# Edits to a nanobody against a Flavobacteriales sulfurtransferase

The target was a sulfurtransferase from Flavobacteriales, possibly a single domain of a longer protein. The site spanned both ends of this chain and the neighbouring strands. All structures and effects on binding described here came from computation, not experiment.

Target sequence: MKATIIDVRTVEEFKQSSVQGSLNIPVQEIVQHAEEIKNMEGPIIFCCKSGHRSGLATDYFKGLGVDCSNGGSWLDLM

Starting nanobody: DVQLQASGGGSVQAGGSLRLSCVASQNVFNSKIVGWYRQVPGSQRERVALIVDKGIIYAGSVEGRFTISRDNAKNSIYLQMNNLKPEDSAVYYCRAKGGLEYWGQGTQVTVSS

The two are predicted to dock like this:
Amino acid sequence: MKATIIDVRTVEEFKQSSVQGSLNIPVQEIVQHAEEIKNMEGPIIFCCKSGHRSGLATDYFKGLGVDCSNGGSWLDLM
Amino acid sequence: DVQLQASGGGSVQAGGSLRLSCVASQNVFNSKIVGWYRQVPGSQRERVALIVDKGIIYAGSVEGRFTISRDNAKNSIYLQMNNLKPEDSAVYYCRAKGGLEYWGQGTQVTVSS
């Protein structure tokens, strides 16, 4: 099933370089976007610089029943 | 040593279909990231389709025309390519990445108009 990529790096990191077509929601703000994320179609792939921040986001949203996974580094999705 | 063997390329007229296969010598397609890239000589390799855990990502140019699939029992991934266009001509490479990264040697796809 087609997935949405959410890059949880800072806005500044995302602006420098990012996966084409990905959305940016920094990990510090991700909880405030929970309703929006729960309503997205298809599975969600979180990514960040090293996989740590995206792992935190993945754990949180899996706990809310969202179909998501930790994509690790944004570079590995390029 | 892990080997990824890509096959199924060939020549086809525009509008045609091909199915690529990539068979691994060990069970590596349970890796976090598996999929297909392509490269035209003189250009950078580009992502075509990836399976990231259970989610699938397609390049915009192939969306709706290509379908990636995985059969872990056969240590294989596949790329079904429909409605092929001349701009799809490239060498297609399979990839598996977890802790380590593996690439196939590529299979040529040539689409004539």

Residues are numbered sequentially along each chain, without an antibody scheme, and belong to the nanobody unless marked as the target's.

In the starting design, the CDR2 backbone at I56 hydrogen-bonded to that of target M1 and A3. L50, V52 and I57 covered a hydrophobic patch of target I5, I45 and L77, while R95 and K97 in CDR3 held target D76. In the framework, Y37 and R47 bonded to the backbone of target M78 and L77, respectively, and E63 formed a salt bridge with target K2. Each mutant was made from the running best and compared with it.

## K to T at position 54

This CDR2 edit was predicted to be harmless but brought no clear gain, so it was not kept. K54 had made no steady contact, and the shorter threonine only grazed target M1, P43 and D67.

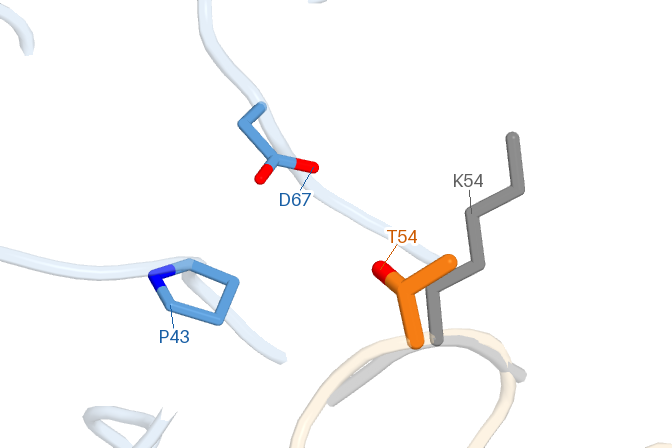
K to T at position 54 near target P43 and D67, with the old side chain gray, the new one orange and target residues blue. Only one of the repeated predictions is pictured each time, with dashes for its possible hydrogen bonds; a bond that most other predictions lack is treated as absent in the text.

## K to T at position 54 and I to E at position 56

Together these edits were predicted to be helpful, and the mutant became the running best. E56 kept the backbone pairing with target M1 and A3, packed against M1 and added a hydrogen bond to its backbone, which isoleucine's side chain cannot do. V52 lost contact with target L77. Since T54 alone had changed little, the gain probably came from glutamate, at least alongside threonine.

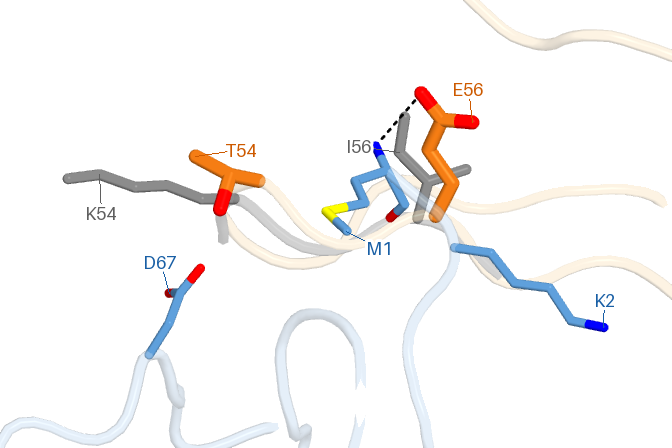
I to E at position 56 and K to T at position 54, with target M1, K2 and D67.

## S to T at position 31 and E to I at position 56

The pair was predicted to be harmful and was dropped. Position 31 in CDR1 had no steady contact with either residue. Isoleucine gave up the extra hold on target M1, the likelier cause, although V52 regained target L77.

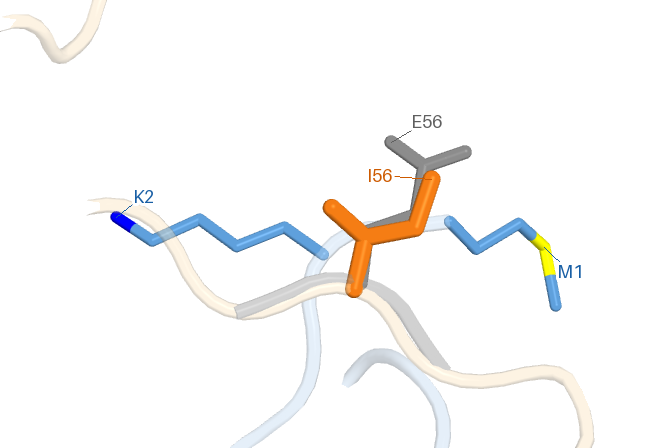
E to I at position 56, with target M1 and K2.

## D to A at position 53 and R to N at position 95

The prediction for these edits was very harmful. A53 in CDR2 only brushed target S69, where aspartate had packed. The shorter, neutral N95 lost arginine's hydrogen bond to the target D76 backbone, and the K97 salt bridge to D76 also disappeared. That loosening could explain the loss, though neither edit was tested alone.

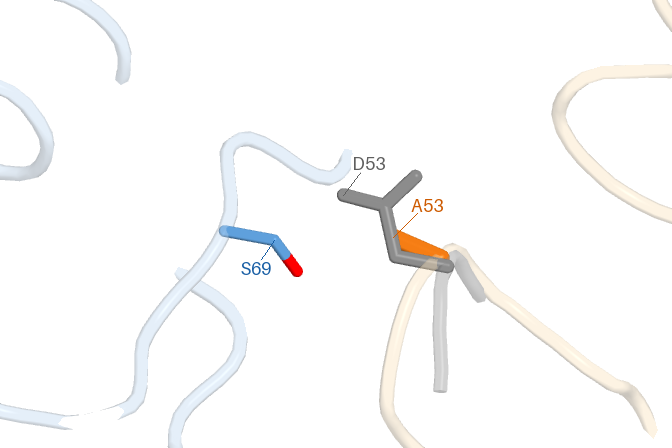
D to A at position 53, with target S69.

## D to E at position 53 and G to D at position 55

Both CDR2 edits together were predicted to be harmful. E53 packed against target S69 as aspartate had. Where glycine had scarcely touched the target, D55 met target P43 and I45 and hydrogen-bonded to S69. It also brought a negative charge close to target D67, and repulsion may have outweighed the new contacts.

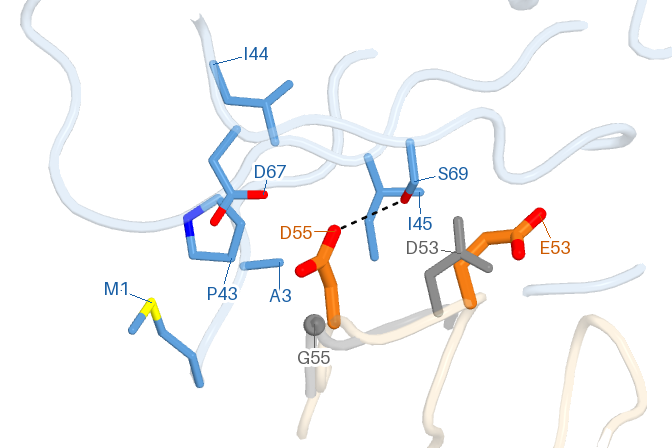
G to D at position 55 and D to E at position 53, with target P43, I45, D67 and S69.

## N to G at position 30

Removing this CDR1 side chain was predicted to be harmless, and the running best stayed as it was. Neither asparagine nor glycine engaged the target steadily.

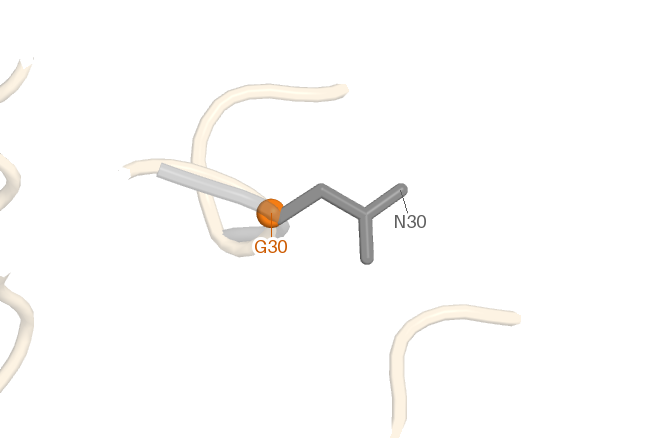
N to G at position 30, with no target residue near enough to be drawn.

## V to W at position 52 and K to G at position 97

This mutant's edits were predicted to be severely harmful, and it could not be placed reliably on the target. V52 had rested on target I45, where tryptophan may have been too bulky, and glycine could not replace the K97 salt bridge to target D76. Without a dependable structure, both explanations remained tentative.

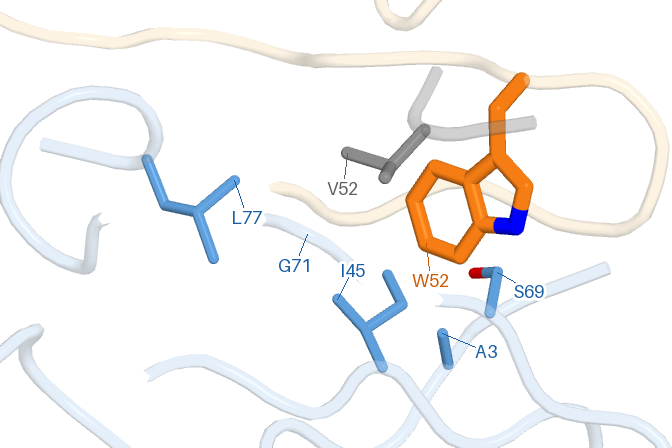
V to W at position 52, laid onto the earlier design's pose, with target A3, I45, S69, G71 and L77.

## D to G at position 53

Glycine here was predicted to be helpful and entered the running best. Packing against target S69 faded to a light touch, but neighbouring T54 gained a hydrogen bond to target D67. Glycine's flexibility, or the removal of a negative charge, may have let the loop settle closer to that aspartate.

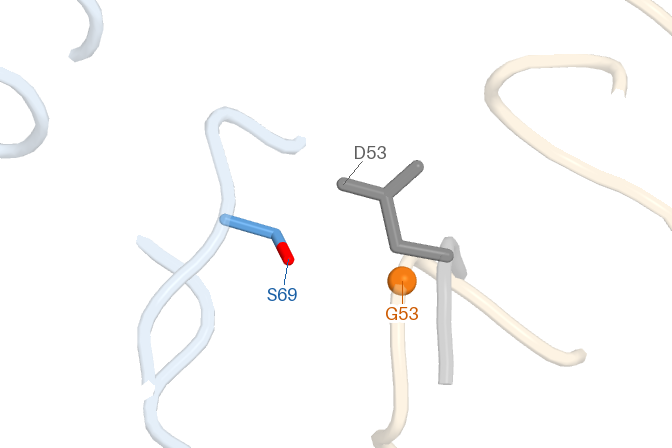
D to G at position 53, with target S69.

## G to D at position 53, T to D at position 54, E to I at position 56 and Y to F at position 58

These CDR2 edits were predicted to be harmful overall. D54 replaced the hydrogen bond to target D67 with a nearby like charge, and I56 lost the extra hold on target M1. I33 left target L77 and I57 left target I45. D53 restored packing on target S69 and K32 bonded to the target N70 backbone, apparently without compensating. Position 58 made no steady contact before or after.

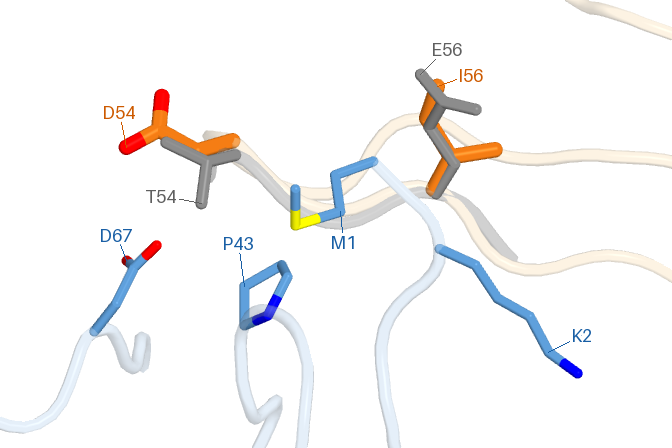
E to I at position 56 and T to D at position 54, with target M1, K2, P43 and D67.

## G to N at position 53, T to K at position 54, E to I at position 56 and Y to F at position 58

A harmful effect was predicted for this set. N53 hydrogen-bonded to target S69, K32 bonded to target N70, and V52 regained target L77. However, K54 did not engage target D67 despite their opposite charges, I56 gave up glutamate's contacts with target M1, and I57 left target I45. F58 stayed out of contact. The loss could not be assigned to one edit.

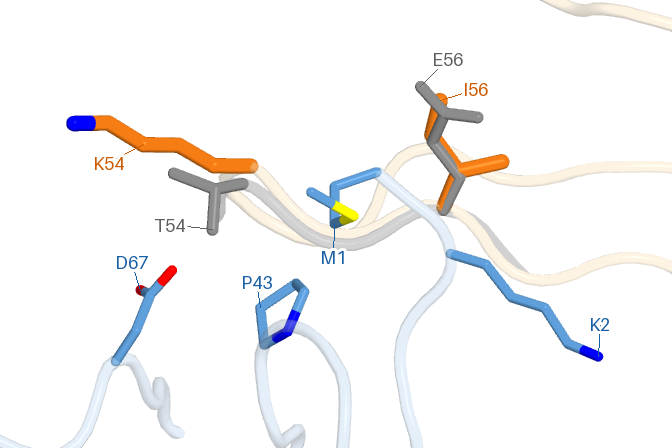
E to I at position 56 and T to K at position 54, with target M1, K2, P43 and D67.

## I to V at position 33 and V to S at position 34

These CDR1 edits were predicted to be helpful and were carried forward. The smaller V33 kept target L77 and traded target D76 for G71, while position 34 remained out of contact. In CDR2, T54 gained a backbone hydrogen bond with target M1, suggesting that one or both edits had subtly reseated the nanobody.

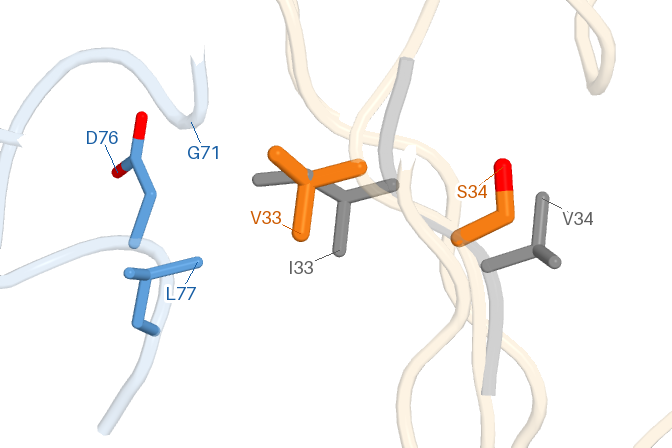
I to V at position 33 and V to S at position 34, with target G71, D76 and L77.

## V to I at position 33, G to H at position 53, T to H at position 54 and I to V at position 57

The combination was predicted to be very harmful. I33 returned from target G71 to D76. H53 met target S69 and N70, and H54 bonded to target D67 but lost threonine's backbone bond with target M1. The shorter V57 kept target I5 but no longer reached I45. Added contacts from the histidines apparently could not offset these losses.

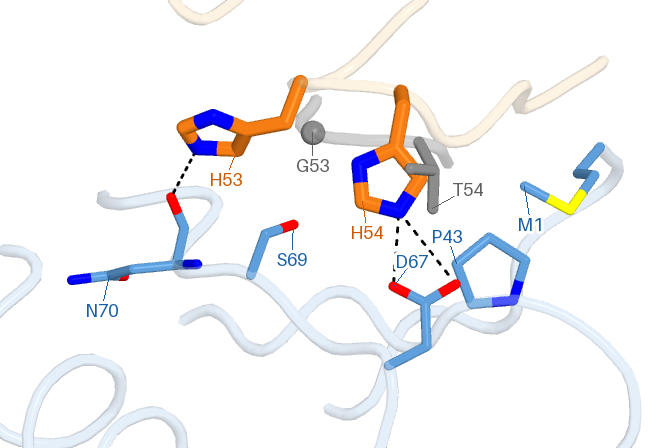
T to H at position 54 and G to H at position 53, with target M1, P43, D67, S69 and N70.

## E to K at position 56 and R to K at position 95

The lysines were predicted to be harmful. K95 preserved the bond to the target D76 backbone. K56 still packed against target M1 but lacked glutamate's extra hydrogen bond, and T54 lost its backbone bond to M1. This suggested that a long side chain at position 56 was insufficient without a hydrogen-bond acceptor.

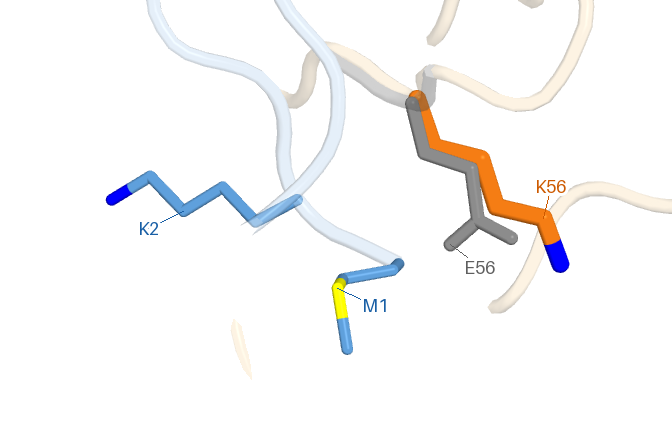
E to K at position 56, with target M1 and K2.

## E to P at position 56 and I to V at position 57

For these CDR2 edits, the predicted effect was strongly harmful. Proline has no backbone NH, and P56 kept the backbone bond to target A3 but lost hydrogen bonding to M1, as did T54. V57 fell short of target I45, and V33 lost target G71 and L77. Both backbone pairing and hydrophobic packing appeared to suffer.

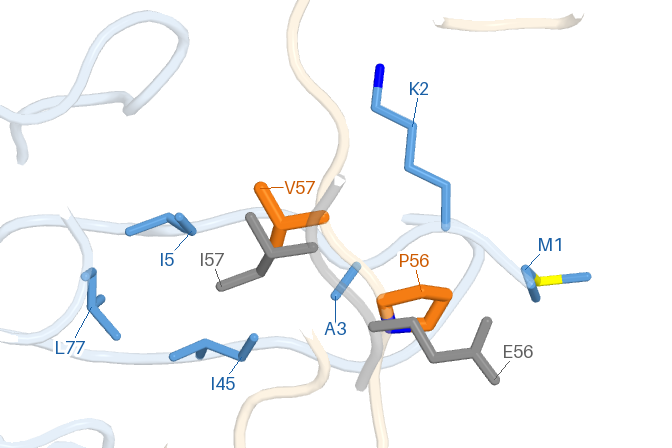
E to P at position 56 and I to V at position 57, with target M1, A3, I5, I45 and L77.

## L to W at position 50 and G to N at position 98

These enlargements were predicted to be very harmful and left the binding orientation uncertain. L50 in CDR2 had packed against target L77, and G98 in CDR3 had grazed target D76. Crowding at either position was plausible but unconfirmed.

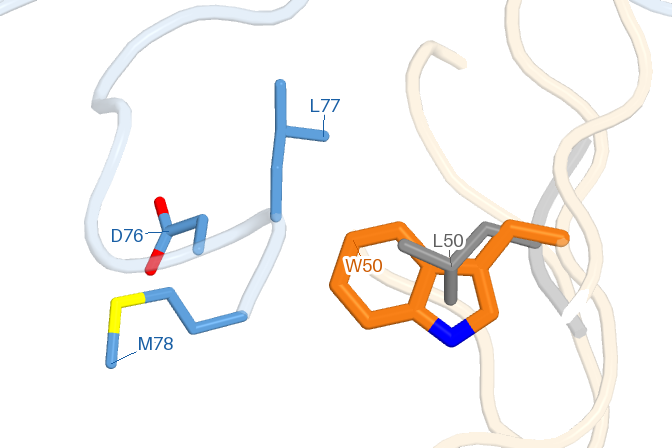
L to W at position 50, with target D76, L77 and M78.

## N to G at position 30, G to R at position 99, L to G at position 100 and E to F at position 101

This set was predicted to be helpful and became the running best. None of the original residues had touched the target steadily. Of the new ones, only F101 in CDR3 did, packing against target D76, while V33 lost target G71. Exchanging an acid for an aromatic ring beside an aspartate plausibly helped, although the CDR3 edits were not separated.

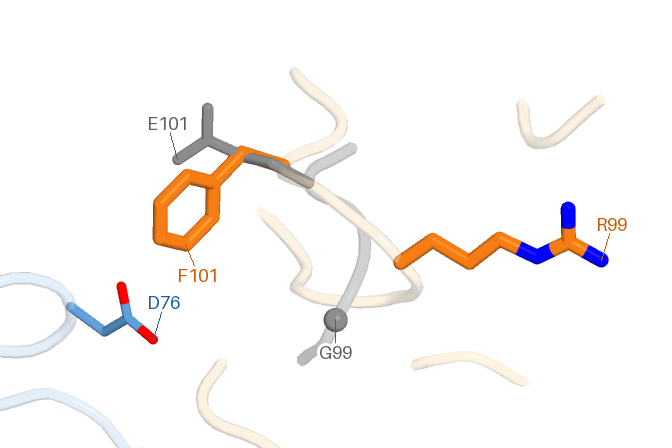
E to F at position 101 and G to R at position 99, with target D76.

## S to W at position 31, L to M at position 50, E to N at position 56 and F to I at position 101

A very harmful outcome was predicted. W31 found no steady contact, and M50 kept leucine's contact with target L77. The shorter N56 retained only the backbone pairing, and I101 did not reach target D76. V33 also lost target L77, and T54 its bond to target M1, so both ends of the site seemed to loosen.

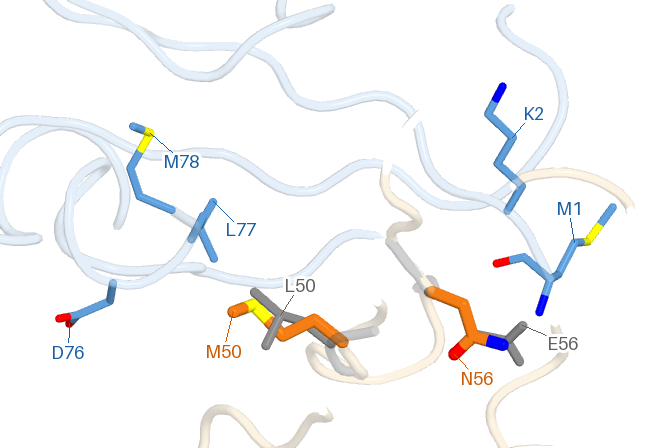
E to N at position 56 and L to M at position 50, with target M1, K2, D76, L77 and M78.

## E to I at position 56 and F to D at position 101

The two edits were predicted to be strongly harmful. I56 lost the extra contacts with target M1, and D101 lost the packing on target D76, which its charge might repel. R95 gained a salt bridge to D76, but Y37 shifted from target M78 to D76, and V33 left target L77.

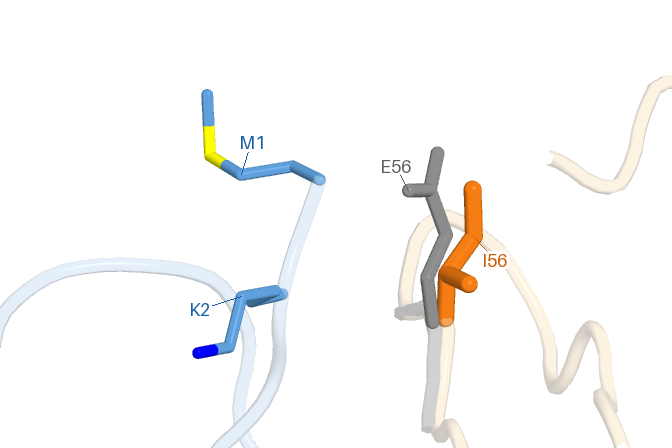
E to I at position 56, with target M1 and K2.

## G to I at position 55

This single edit was predicted to be very harmful. Isoleucine packed against target P43, I45, C68 and S69, where glycine had made little contact. Yet T54 lost its hydrogen bonds to target M1 and D67, and E56 lost its backbone bond to M1. The side chain probably wedged CDR2 out of place, as may also have happened to a lesser degree with aspartate.

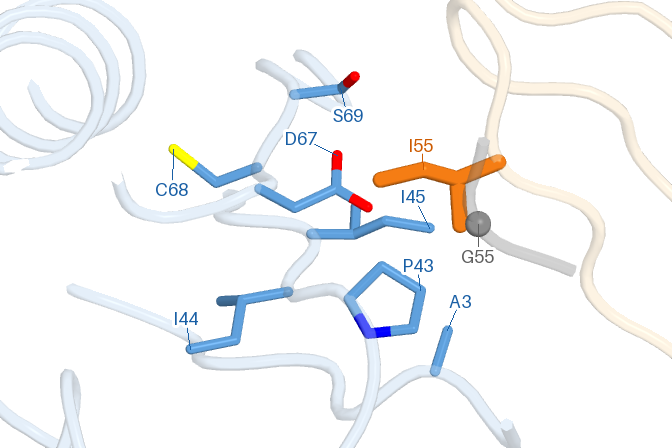
G to I at position 55, with target A3, P43, I45, D67, C68 and S69.

## The final design and what the target favored

The best design overall carried G30, V33, S34, G53, T54, E56, R99, G100 and F101. It was predicted to bind far better than the starting nanobody, with a confidently modelled interface.

Final nanobody: DVQLQASGGGSVQAGGSLRLSCVASQNVFGSKVSGWYRQVPGSQRERVALIVGTGEIYAGSVEGRFTISRDNAKNSIYLQMNNLKPEDSAVYYCRAKGRGFYWGQGTQVTVSS

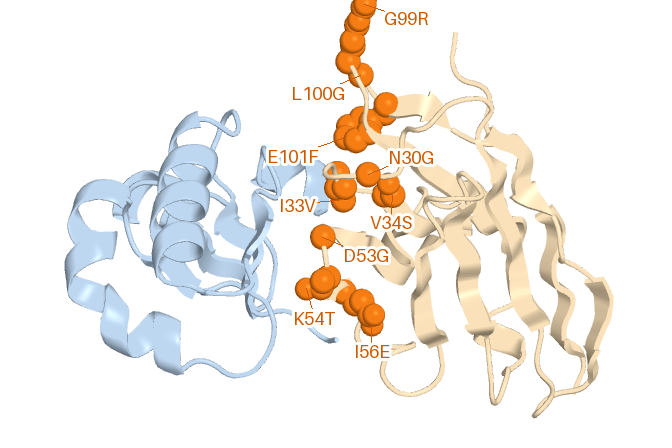
The final complex, with the target pale blue, the nanobody pale orange and side chains that differ from the start as orange spheres.

The predictions favored a CDR2 backbone paired closely with target M1 and A3. Glycines at positions 53 and 55 appeared to allow this fit, with a small hydrogen-bonding threonine at 54 facing target D67 and glutamate at 56 holding target M1.

They also favored moderately sized aliphatic residues, V33, L50, V52 and I57, over target I5, I45 and L77. Around target D76, the preferred design placed basic R95 and K97 and aromatic F101. Framework Y37 and R47 held the target's C-terminal backbone, and E63 paired with target K2.

The predictions argued most directly against a bulky side chain at position 55. Evidence from combined edits also weighed against acids near target D67 or D76, tryptophan at 50 or 52, proline at 56, and shorter side chains at 57, 95 or 97. Extra contacts were not favored when they came at the cost of the CDR2 backbone pairing.